# Substitutions in a minibinder against a pentapeptide repeat protein

The target is a pentapeptide repeat-containing protein from Nostoc sphaeroides.

Target sequence: MRPHTAFRLCLYSSQKLQGANLVGALLFEVDLSEADLTGVDLTEAHLEKASLQGATLKGASFDSAELLQTNLSGADLTRADLSFTRLKEAIIFDTKFQDACYNRLTKFSQGFDPVSAGMRWIDID

Starting binder: MEEVTLKLPDGEEVTNVFKDPEVAARFKRLAEERLAQNPERGGVEVAKTKDGQYIIIFPPREEQ

A model of the two together, with the target as the first chain:
Amino acid sequence: MRPHTAFRLCLYSSQKLQGANLVGALLFEVDLSEADLTGVDLTEAHLEKASLQGATLKGASFDSAELLQTNLSGADLTRADLSFTRLKEAIIFDTKFQDACYNRLTKFSQGFDPVSAGMRWIDID
Amino acid sequence: MEEVTLKLPDGEEVTNVFKDPEVAARFKRLAEERLAQNPERGGVEVAKTKDGQYIIIFPPREEQ
Repeated sequence: MRPHTAFRLCLYSSQKLQGANLVGALLFEVDLSEADLTGVDLTEAHLEKASLQGATLKGASFDSAELLQTNLSGADLTRADLSFTRLKEAIIFDTKFQDACYNRLTKFSQGFDPVSAGMRWIDID
Repeated sequence: MEEVTLKLPDGEEVTNVFKDPEVAARFKRLAEERLAQNPERGGVEVAKTKDGQYIIIFPPREEQ
């Protein structure tokens, strides 16, 4: 039995974040700005009002994640999976979406055009 | 500012601070529900961000 979990410290930058399993993680208002989250699994994670400003999220999964009002400015979501992702009111200034996937249930900020951003449509019907 | 203190399965307590009371309430509700579903320590992992927040990582729901 491990009585103390504080030894699993700091999830910022390049430490143990690449490819990390954060499925269902509760990340409300966390600051992960400029973190290397390449290939991270954020399926069903809650990132409401979190900061991912400038983060590297290449190939990350946000399948069914909640990103309401999340700051993604300057983040790199190249080839990320945004299927079923709720990005309503997310801040997406200078965010890279090339080859990221989305479907009809993905919710984007008003005025965002996923086709112009180079995203790939996934038909789920 | 709202503080939410959670009791982990091993009895350790962690405290997060939120700027938005609605976010704090959602965090508390979800965290307490998932902790109740995972009374054993072995499936729950905790990490700390650079800003002092605790990230709580729950095991996948076993339904596959």

All the structures here, and all the effects on binding drawn from them, are computed rather than measured.

## Round 1: K19Y/F27L

Binder Lys19 hydrogen-bonds through its backbone to target Glu29, and binder Phe27, in a helix, rests against target Leu26 and Phe28. Does K19Y/F27L leave binding intact?

No, predicted binding is badly impaired, and the starting design remains the incumbent, our best so far. The variant cannot be placed reliably on the target. Losing an aromatic ring from a hydrophobic patch is a plausible cause, though either substitution could contribute.

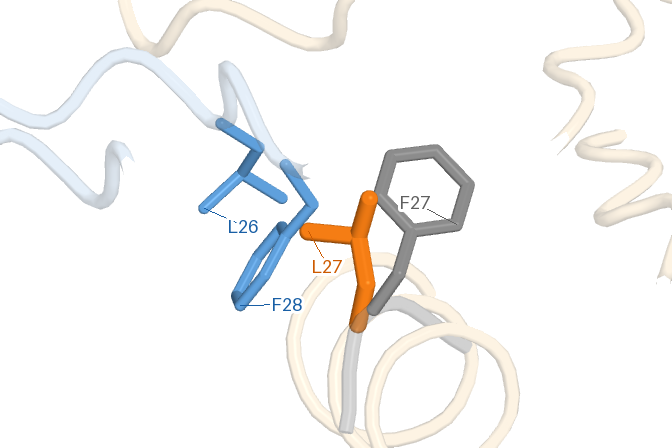
F27L is overlaid on the earlier pose, with the old side chain gray, the new one orange, and target Leu26 and Phe28 blue. In every panel, a dashed line is a polar contact in that particular model; the text counts only contacts that most of the models share.

## Round 2: E12V/L30Y/R41K/Y54W

Leu30 in the binder's helix touches target Leu26, Phe28 and His46, while the other three positions make little or no contact. Is E12V/L30Y/R41K/Y54W a poorer binder than the incumbent?

No, it is predicted to be about equivalent, and the incumbent stays. Binder Tyr30 keeps target Leu26 and His46 but gives up Phe28, suggesting that this contact is dispensable here.

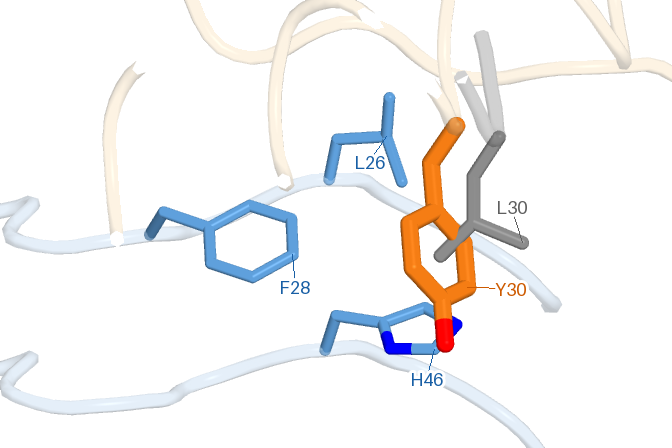
L30Y is shown with target Leu26, Phe28 and His46.

## Round 3: L8I/L30A/K48I/I57V

Besides Leu30, this round changes binder Lys48, whose backbone pairs with target Leu11, binder Ile57, which touches target Leu22, and binder Leu8, which has no steady contact. What does L8I/L30A/K48I/I57V do to affinity?

It lowers predicted affinity. Binder Ala30 reaches only target Leu26, binder Ile48 loses the backbone bond, and binder Val57 merely grazes the target. The shorter side chains at 30 and 57 probably leave gaps.

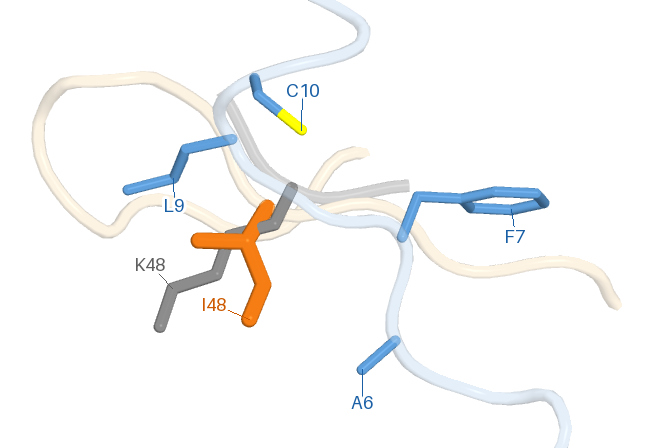
K48I is shown with target Ala6, Phe7, Leu9 and Cys10.

## Round 4: K50Y/I55L

Binder Lys50, in a loop, touches target Tyr12 and bonds to the backbone of target Ser33. Binder Ile55, on a strand, meets target Leu11 and Leu27. Should we expect K50Y/I55L to leave binding intact, or change it?

Expect a change for the worse. Binder Tyr50 now touches target Ser13, and binder Leu55 meets target Leu27 and Val30. These contacts may not repay the loop's lost hydrogen bond and packing.

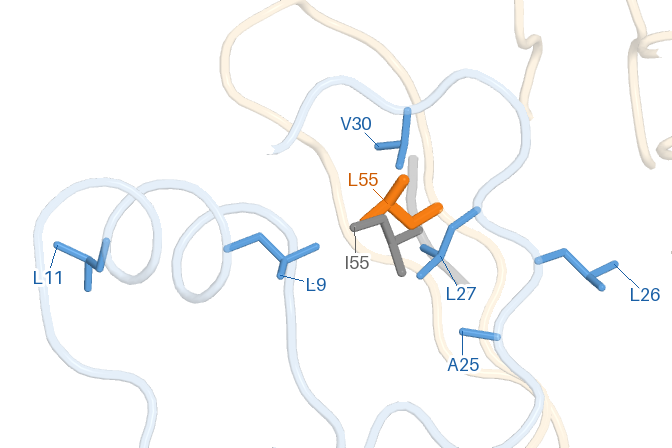
I55L is shown with target Leu11, Leu27 and Val30.

## Round 5: K19Q/F27L/I55K/I57K

Binder Lys19 bonds to target Glu29, while binder Phe27, Ile55 and Ile57 all lie against target leucines. What happens to binding in K19Q/F27L/I55K/I57K?

It is predicted to fall steeply, and no dependable complex emerges. Burying lysine charges against leucines is probably costly, although F27L clouds that explanation.

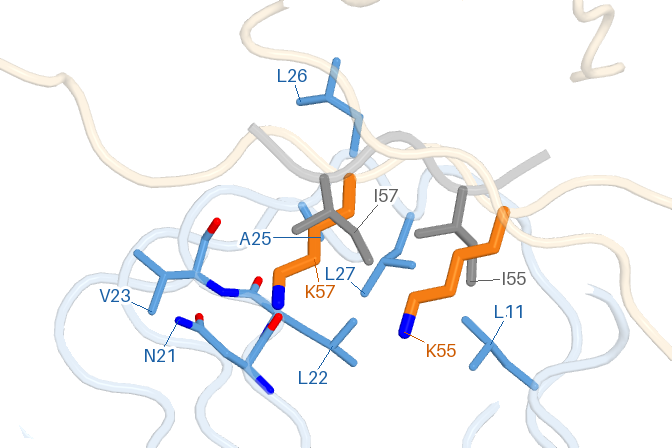
I55K/I57K is overlaid on the earlier pose beside target Leu11, Leu22 and Leu27.

## Round 6: A47Q/K48Y/Q53W/I55E

Binder Ala47, Lys48 and Ile55 all engage target Leu11, and binder Gln53 brushes the target around Glu29. Does A47Q/K48Y/Q53W/I55E sacrifice binding strength?

Yes, modelled strength drops. The binder shifts and its Trp53 finds target Tyr12, but positions 47, 48 and 55 lose steady contact. Glutamate likely suits the hydrophobic surroundings of 55 poorly.

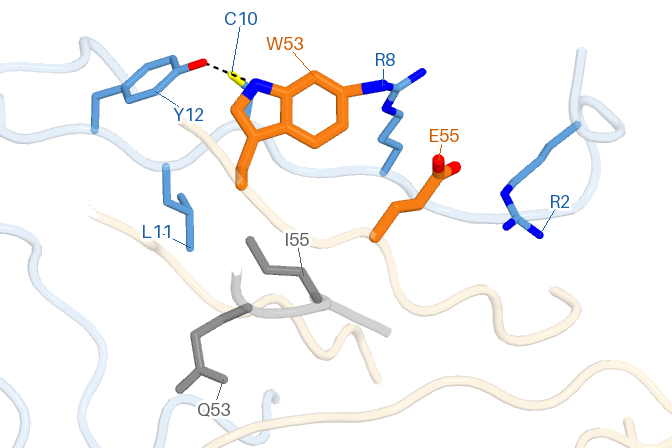
Q53W/I55E is shown with target Arg8, Leu11 and Tyr12, the old binder overlaid on the new pose.

## Round 7: I56L/I57Q

On the binder's last strand, Ile56 pairs backbones with target Leu26, and Ile57 leans on target Leu22. Does I56L/I57Q leave binding intact?

Yes, and predicted binding improves, making this the incumbent. Binder Leu56 keeps the pairing. Binder Gln57 hydrogen-bonds to the backbones of target Asn21 and Val23 and to the Asn21 side chain, while touching target Leu22 and Ala25. An amide can satisfy polar loop groups that isoleucine cannot, which may explain the pair's gain.

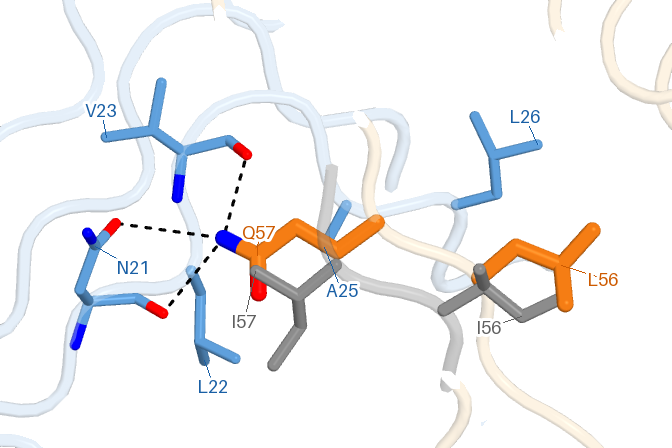
I56L/I57Q is shown with target Asn21, Leu22, Val23, Ala25 and Leu26.

## Round 8: F27Y/K48R

Binder Phe27 still covers target Leu26 and Phe28, and binder Lys48 now pairs backbones with target Leu9 and Leu11. Is F27Y/K48R a poorer binder than the incumbent?

Yes, it is predicted to be far poorer. Binder Tyr27 keeps both partners, but Arg48 loses the bond to target Leu9, and binder Gln57 lets go of target Val23 and Ala25. The added hydroxyl may sit badly in a hydrophobic patch.

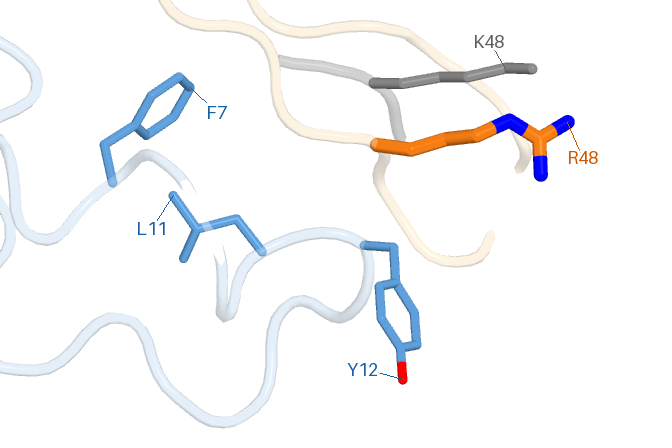
K48R is shown with target Phe7, Leu11 and Tyr12.

## Round 9: E12I/L30A

Binder Glu12 has no steady partner, whereas binder Leu30 spans target Leu26, Phe28 and His46. What does E12I/L30A do to affinity?

It sharply lowers computed affinity, despite new contacts elsewhere. Binder Ala30 again reaches only target Leu26, so a methyl group seems too small here, though E12I could also matter.

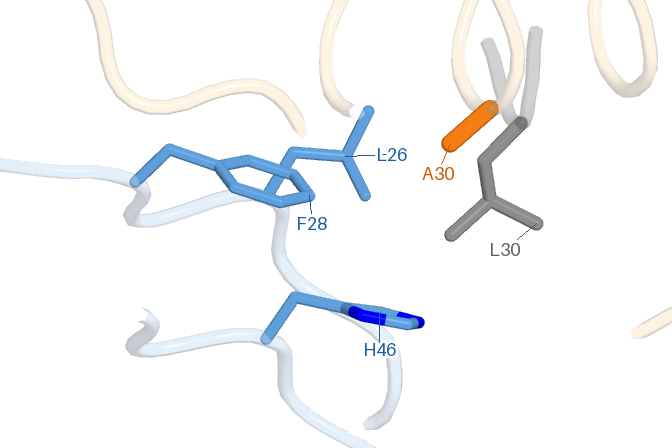
L30A is shown with target Leu26, Phe28 and His46.

## Round 10: F27P/A47S

Binder Phe27 sits on target Leu26 and Phe28, and binder Ala47 on target Leu9. Should we expect F27P/A47S to leave binding intact, or change it?

Expect a large change for the worse, with no trustworthy placement of the binder. Proline removes the aromatic ring and probably disrupts the helix too.

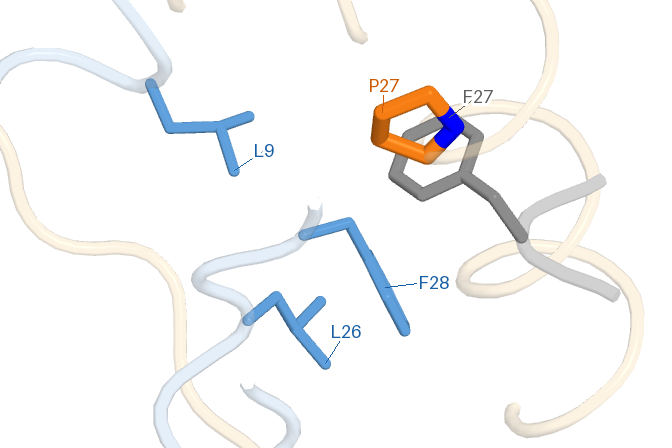
F27P is shown with target Leu9, Leu26 and Phe28.

## Round 11: A47L/K48W

Binder Ala47 touches target Leu9, and the backbone of binder Lys48 bonds to target Leu9 and Leu11. What happens to binding in A47L/K48W?

It is predicted to stay about the same, so the incumbent holds. Binder Trp48 keeps those bonds and adds target Phe7 and Cys10, while binder Leu47 touches both leucines. The contacts do not explain why this extra packing earns nothing.

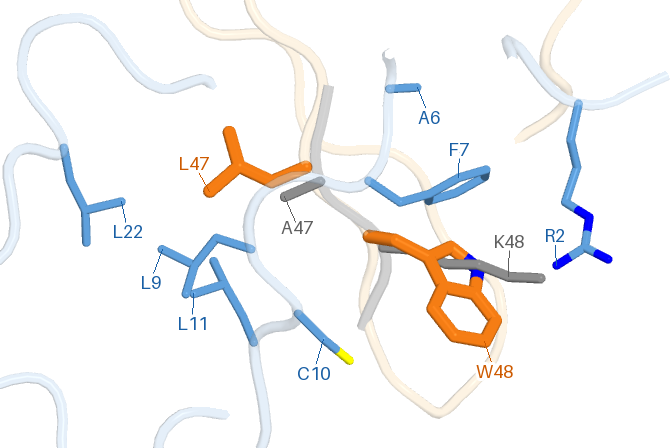
A47L/K48W is shown with target Phe7, Leu9, Cys10 and Leu11.

## Round 12: V17T/A47I/T49M/Q53N

In the binder, Val17 and Thr49 only skim the target, Ala47 touches target Leu9, and Gln53 bonds to the backbone of target Phe28. Does V17T/A47I/T49M/Q53N sacrifice binding strength?

No, predicted strength is roughly preserved, though nothing is carried forward. Binder Ile47 and Met49 reach target Tyr12, while the shorter Asn53 loses its bond. The gains and losses may cancel.

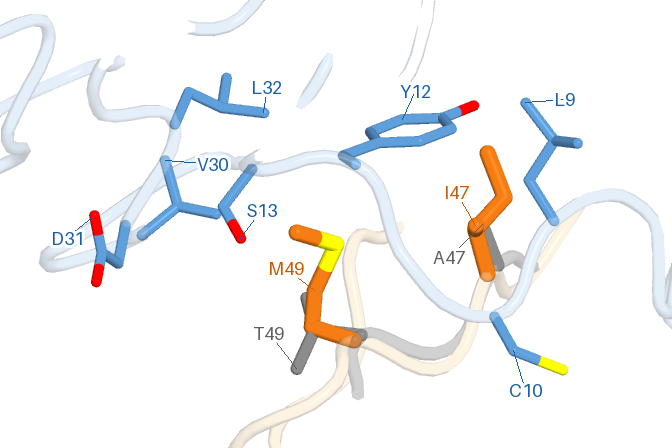
A47I/T49M is shown with target Leu9, Tyr12 and Val30.

## Round 13: F18L/K19M/D20E/F27Y

Binder Phe18 and Phe27 both touch target Phe28. Binder Lys19 and Asp20 bond through their backbones to target Glu29, and Asp20 forms a salt bridge with target Lys49. Does F18L/K19M/D20E/F27Y leave binding intact?

No, predicted binding is severely impaired, and the binder has no convincing position. Even fairly conservative substitutions may spoil the fit when several land in one cluster.

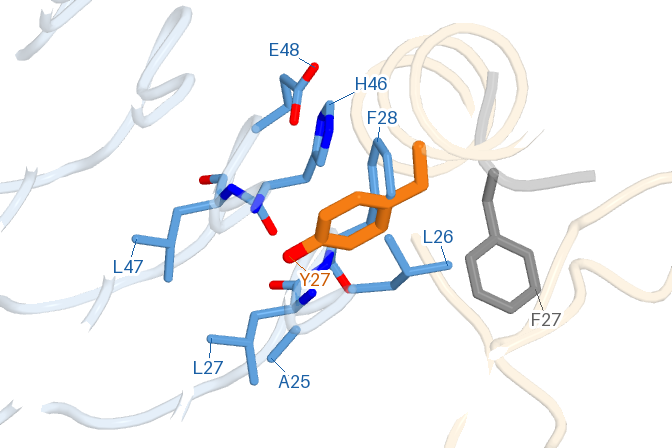
F27Y is overlaid on the earlier pose beside target Leu26, Phe28 and His46.

## Round 14: E12T/K19N/E45W/T49M

In the binder, Glu12 and Glu45 lack steady contacts, Lys19 bonds to target Glu29, and Thr49 grazes target Leu11 and Val30. Is E12T/K19N/E45W/T49M a poorer binder than the incumbent?

Yes, it is modelled as poorer. Binder Asn19 keeps its bond and Trp45 reaches target Leu26, but the binder shifts and its Gln57 loses target Asn21 and Ala25. The bulky tryptophan may win its contact at the expense of better ones.

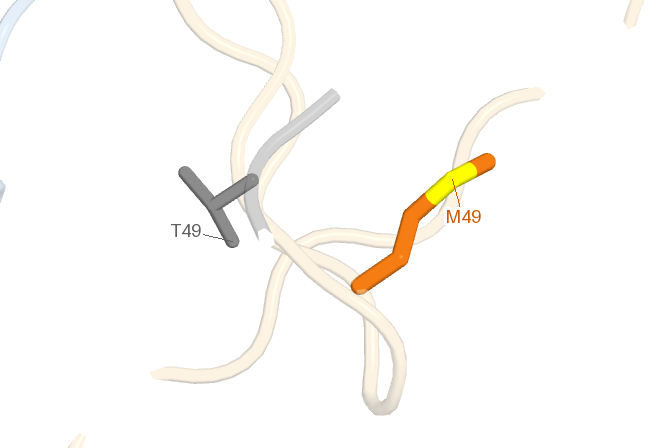
T49M is shown with the old binder overlaid on the new pose and no target residue near enough to draw.

## Round 15: K19S/L30V/T49M/K50P

In the binder, Lys19 holds target Glu29 by its backbone alone, Leu30 touches target Leu26, Phe28 and His46, and Thr49 and Lys50 make only glancing contact. What does K19S/L30V/T49M/K50P do to affinity?

It raises predicted affinity, and the variant becomes the incumbent. In a shifted pose, binder Ser19 adds a hydrogen bond to target Glu29, binder Val30 keeps target Leu26 and His46, and binder Pro50 settles against target Tyr12. Met49 of the binder hardly engages. The serine hydroxyl and a stiffer loop may both help, but neither is tested alone.

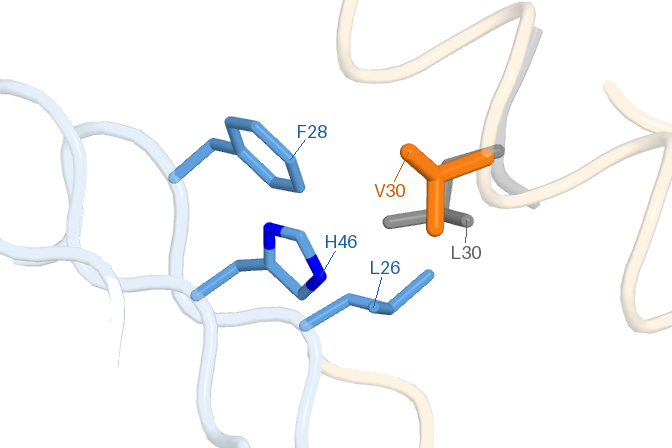
L30V is shown with target Leu26, Phe28 and His46.

## Round 16: F18K/D20M/V23I/F27D

Binder Phe18, Val23 and Phe27 gather around target Phe28, and binder Asp20 pairs with target Lys49. Should we expect F18K/D20M/V23I/F27D to leave binding intact, or change it?

Expect it to become much worse. No reliable complex is found, probably because charges replace aromatic rings on a hydrophobic patch and methionine cannot form the salt bridge.

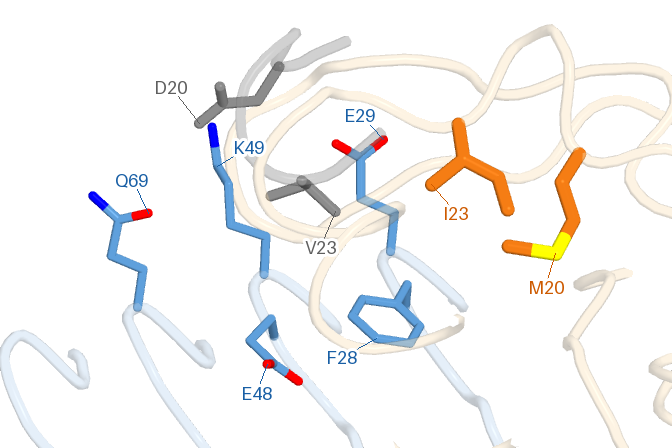
D20M/V23I is overlaid on the earlier pose beside target Phe28, Glu29 and Lys49.

## Round 17: E45V/V46L

Binder Glu45 and Val46 lie on a strand, without steady target contact. What happens to binding in E45V/V46L?

It is predicted to go down. Binder Leu46 gains a backbone bond with target Ala6, which binder Val45 also brushes, so the contacts do not explain the decline.

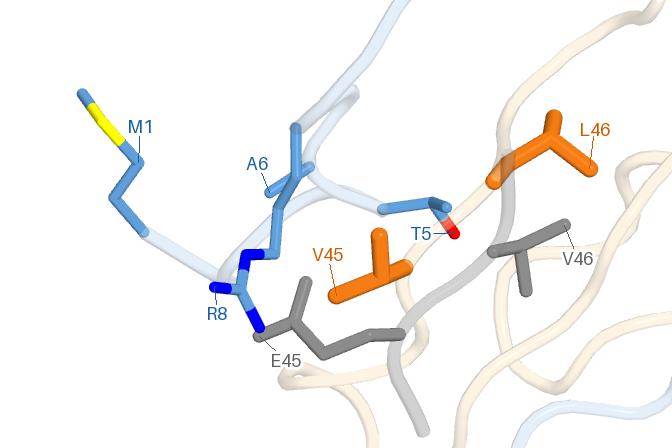
E45V/V46L is shown with target Thr5, Ala6 and Arg8.

## Round 18: F27L/A31F/K48I/I55L

In the binder, Phe27 covers target Leu26 and Phe28, Ala31 grazes target Leu26, Lys48 now lacks a steady partner, and Ile55 meets target Leu27. Does F27L/A31F/K48I/I55L sacrifice binding strength?

Yes, a great deal of predicted strength is lost. All the new side chains touch the target, but the binder shifts and its Phe58 leaves target Leu26. Leucine at binder position 27 keeps the same partners, yet may fit them less well than a flat ring.

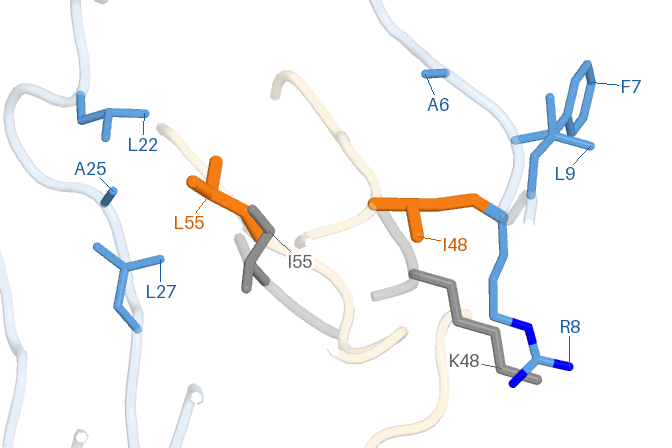
K48I/I55L is shown with target Arg8, Ala25 and Leu27.

## Round 19: V30L/L56Q

Binder Val30 touches target Leu26 and His46, and binder Leu56 meets target Leu26 through both packing and a backbone bond. Does V30L/L56Q leave binding intact?

No, predicted binding is greatly impaired. Binder Gln56 keeps those contacts, but Leu30 trades target His46 for Phe28. The pose shifts, and binder Gln57 loses its bonds to the target backbone and its packing with target Leu22. Those losses may be the cause, with either substitution behind them.

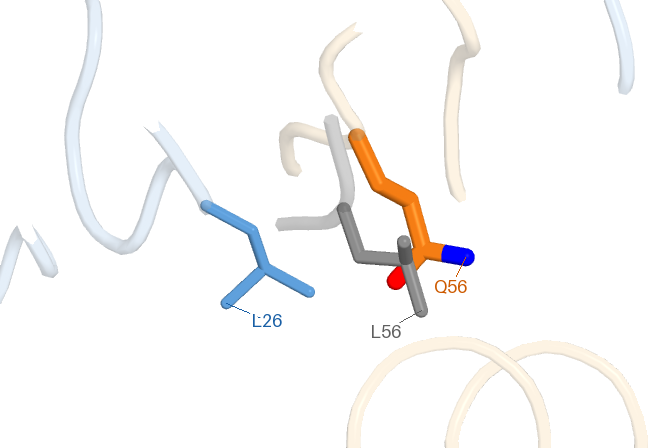
L56Q is shown with target Leu26.

## The resulting design: K19S/L30V/T49M/K50P/I56L/I57Q

The best design combines the substitutions of rounds 7 and 15, and is predicted to bind far better than the start.

Final binder: MEEVTLKLPDGEEVTNVFSDPEVAARFKRVAEERLAQNPERGGVEVAKMPDGQYILQFPPREEQ

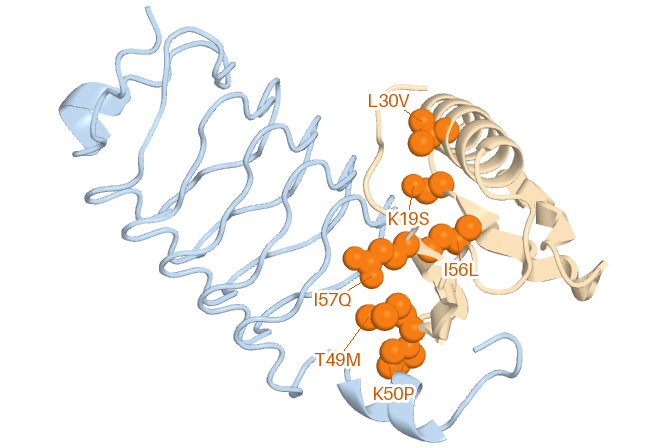
The final complex shows the target in pale blue and the binder in pale orange, with side chains changed from the start as orange spheres.

So what does this target want? The predictions favor hydrophobic cover for target Leu26 and Phe28, supplied by binder Phe18, Val23, Phe27, Val30, Leu56 and Phe58. Every variant replacing Phe27 fares far worse, though each carries other substitutions too. Binder position 30 seems to need enough bulk to reach target His46, and position 55 does best with isoleucine against target Leu27.

Around that core, the predictions favor well-placed polar groups: binder Ser19 and Asp20 at target Glu29, the aspartate's salt bridge with target Lys49, and binder Gln57 at the backbone of target Asn21 and Val23.

They argue against charges on the hydrophobic contacts, proline in the contacting helix, alanine at binder position 30, and changes that dislodge binder Gln57. Extra bulk at binder positions 45 to 48 can add contacts, but brings no predicted gain.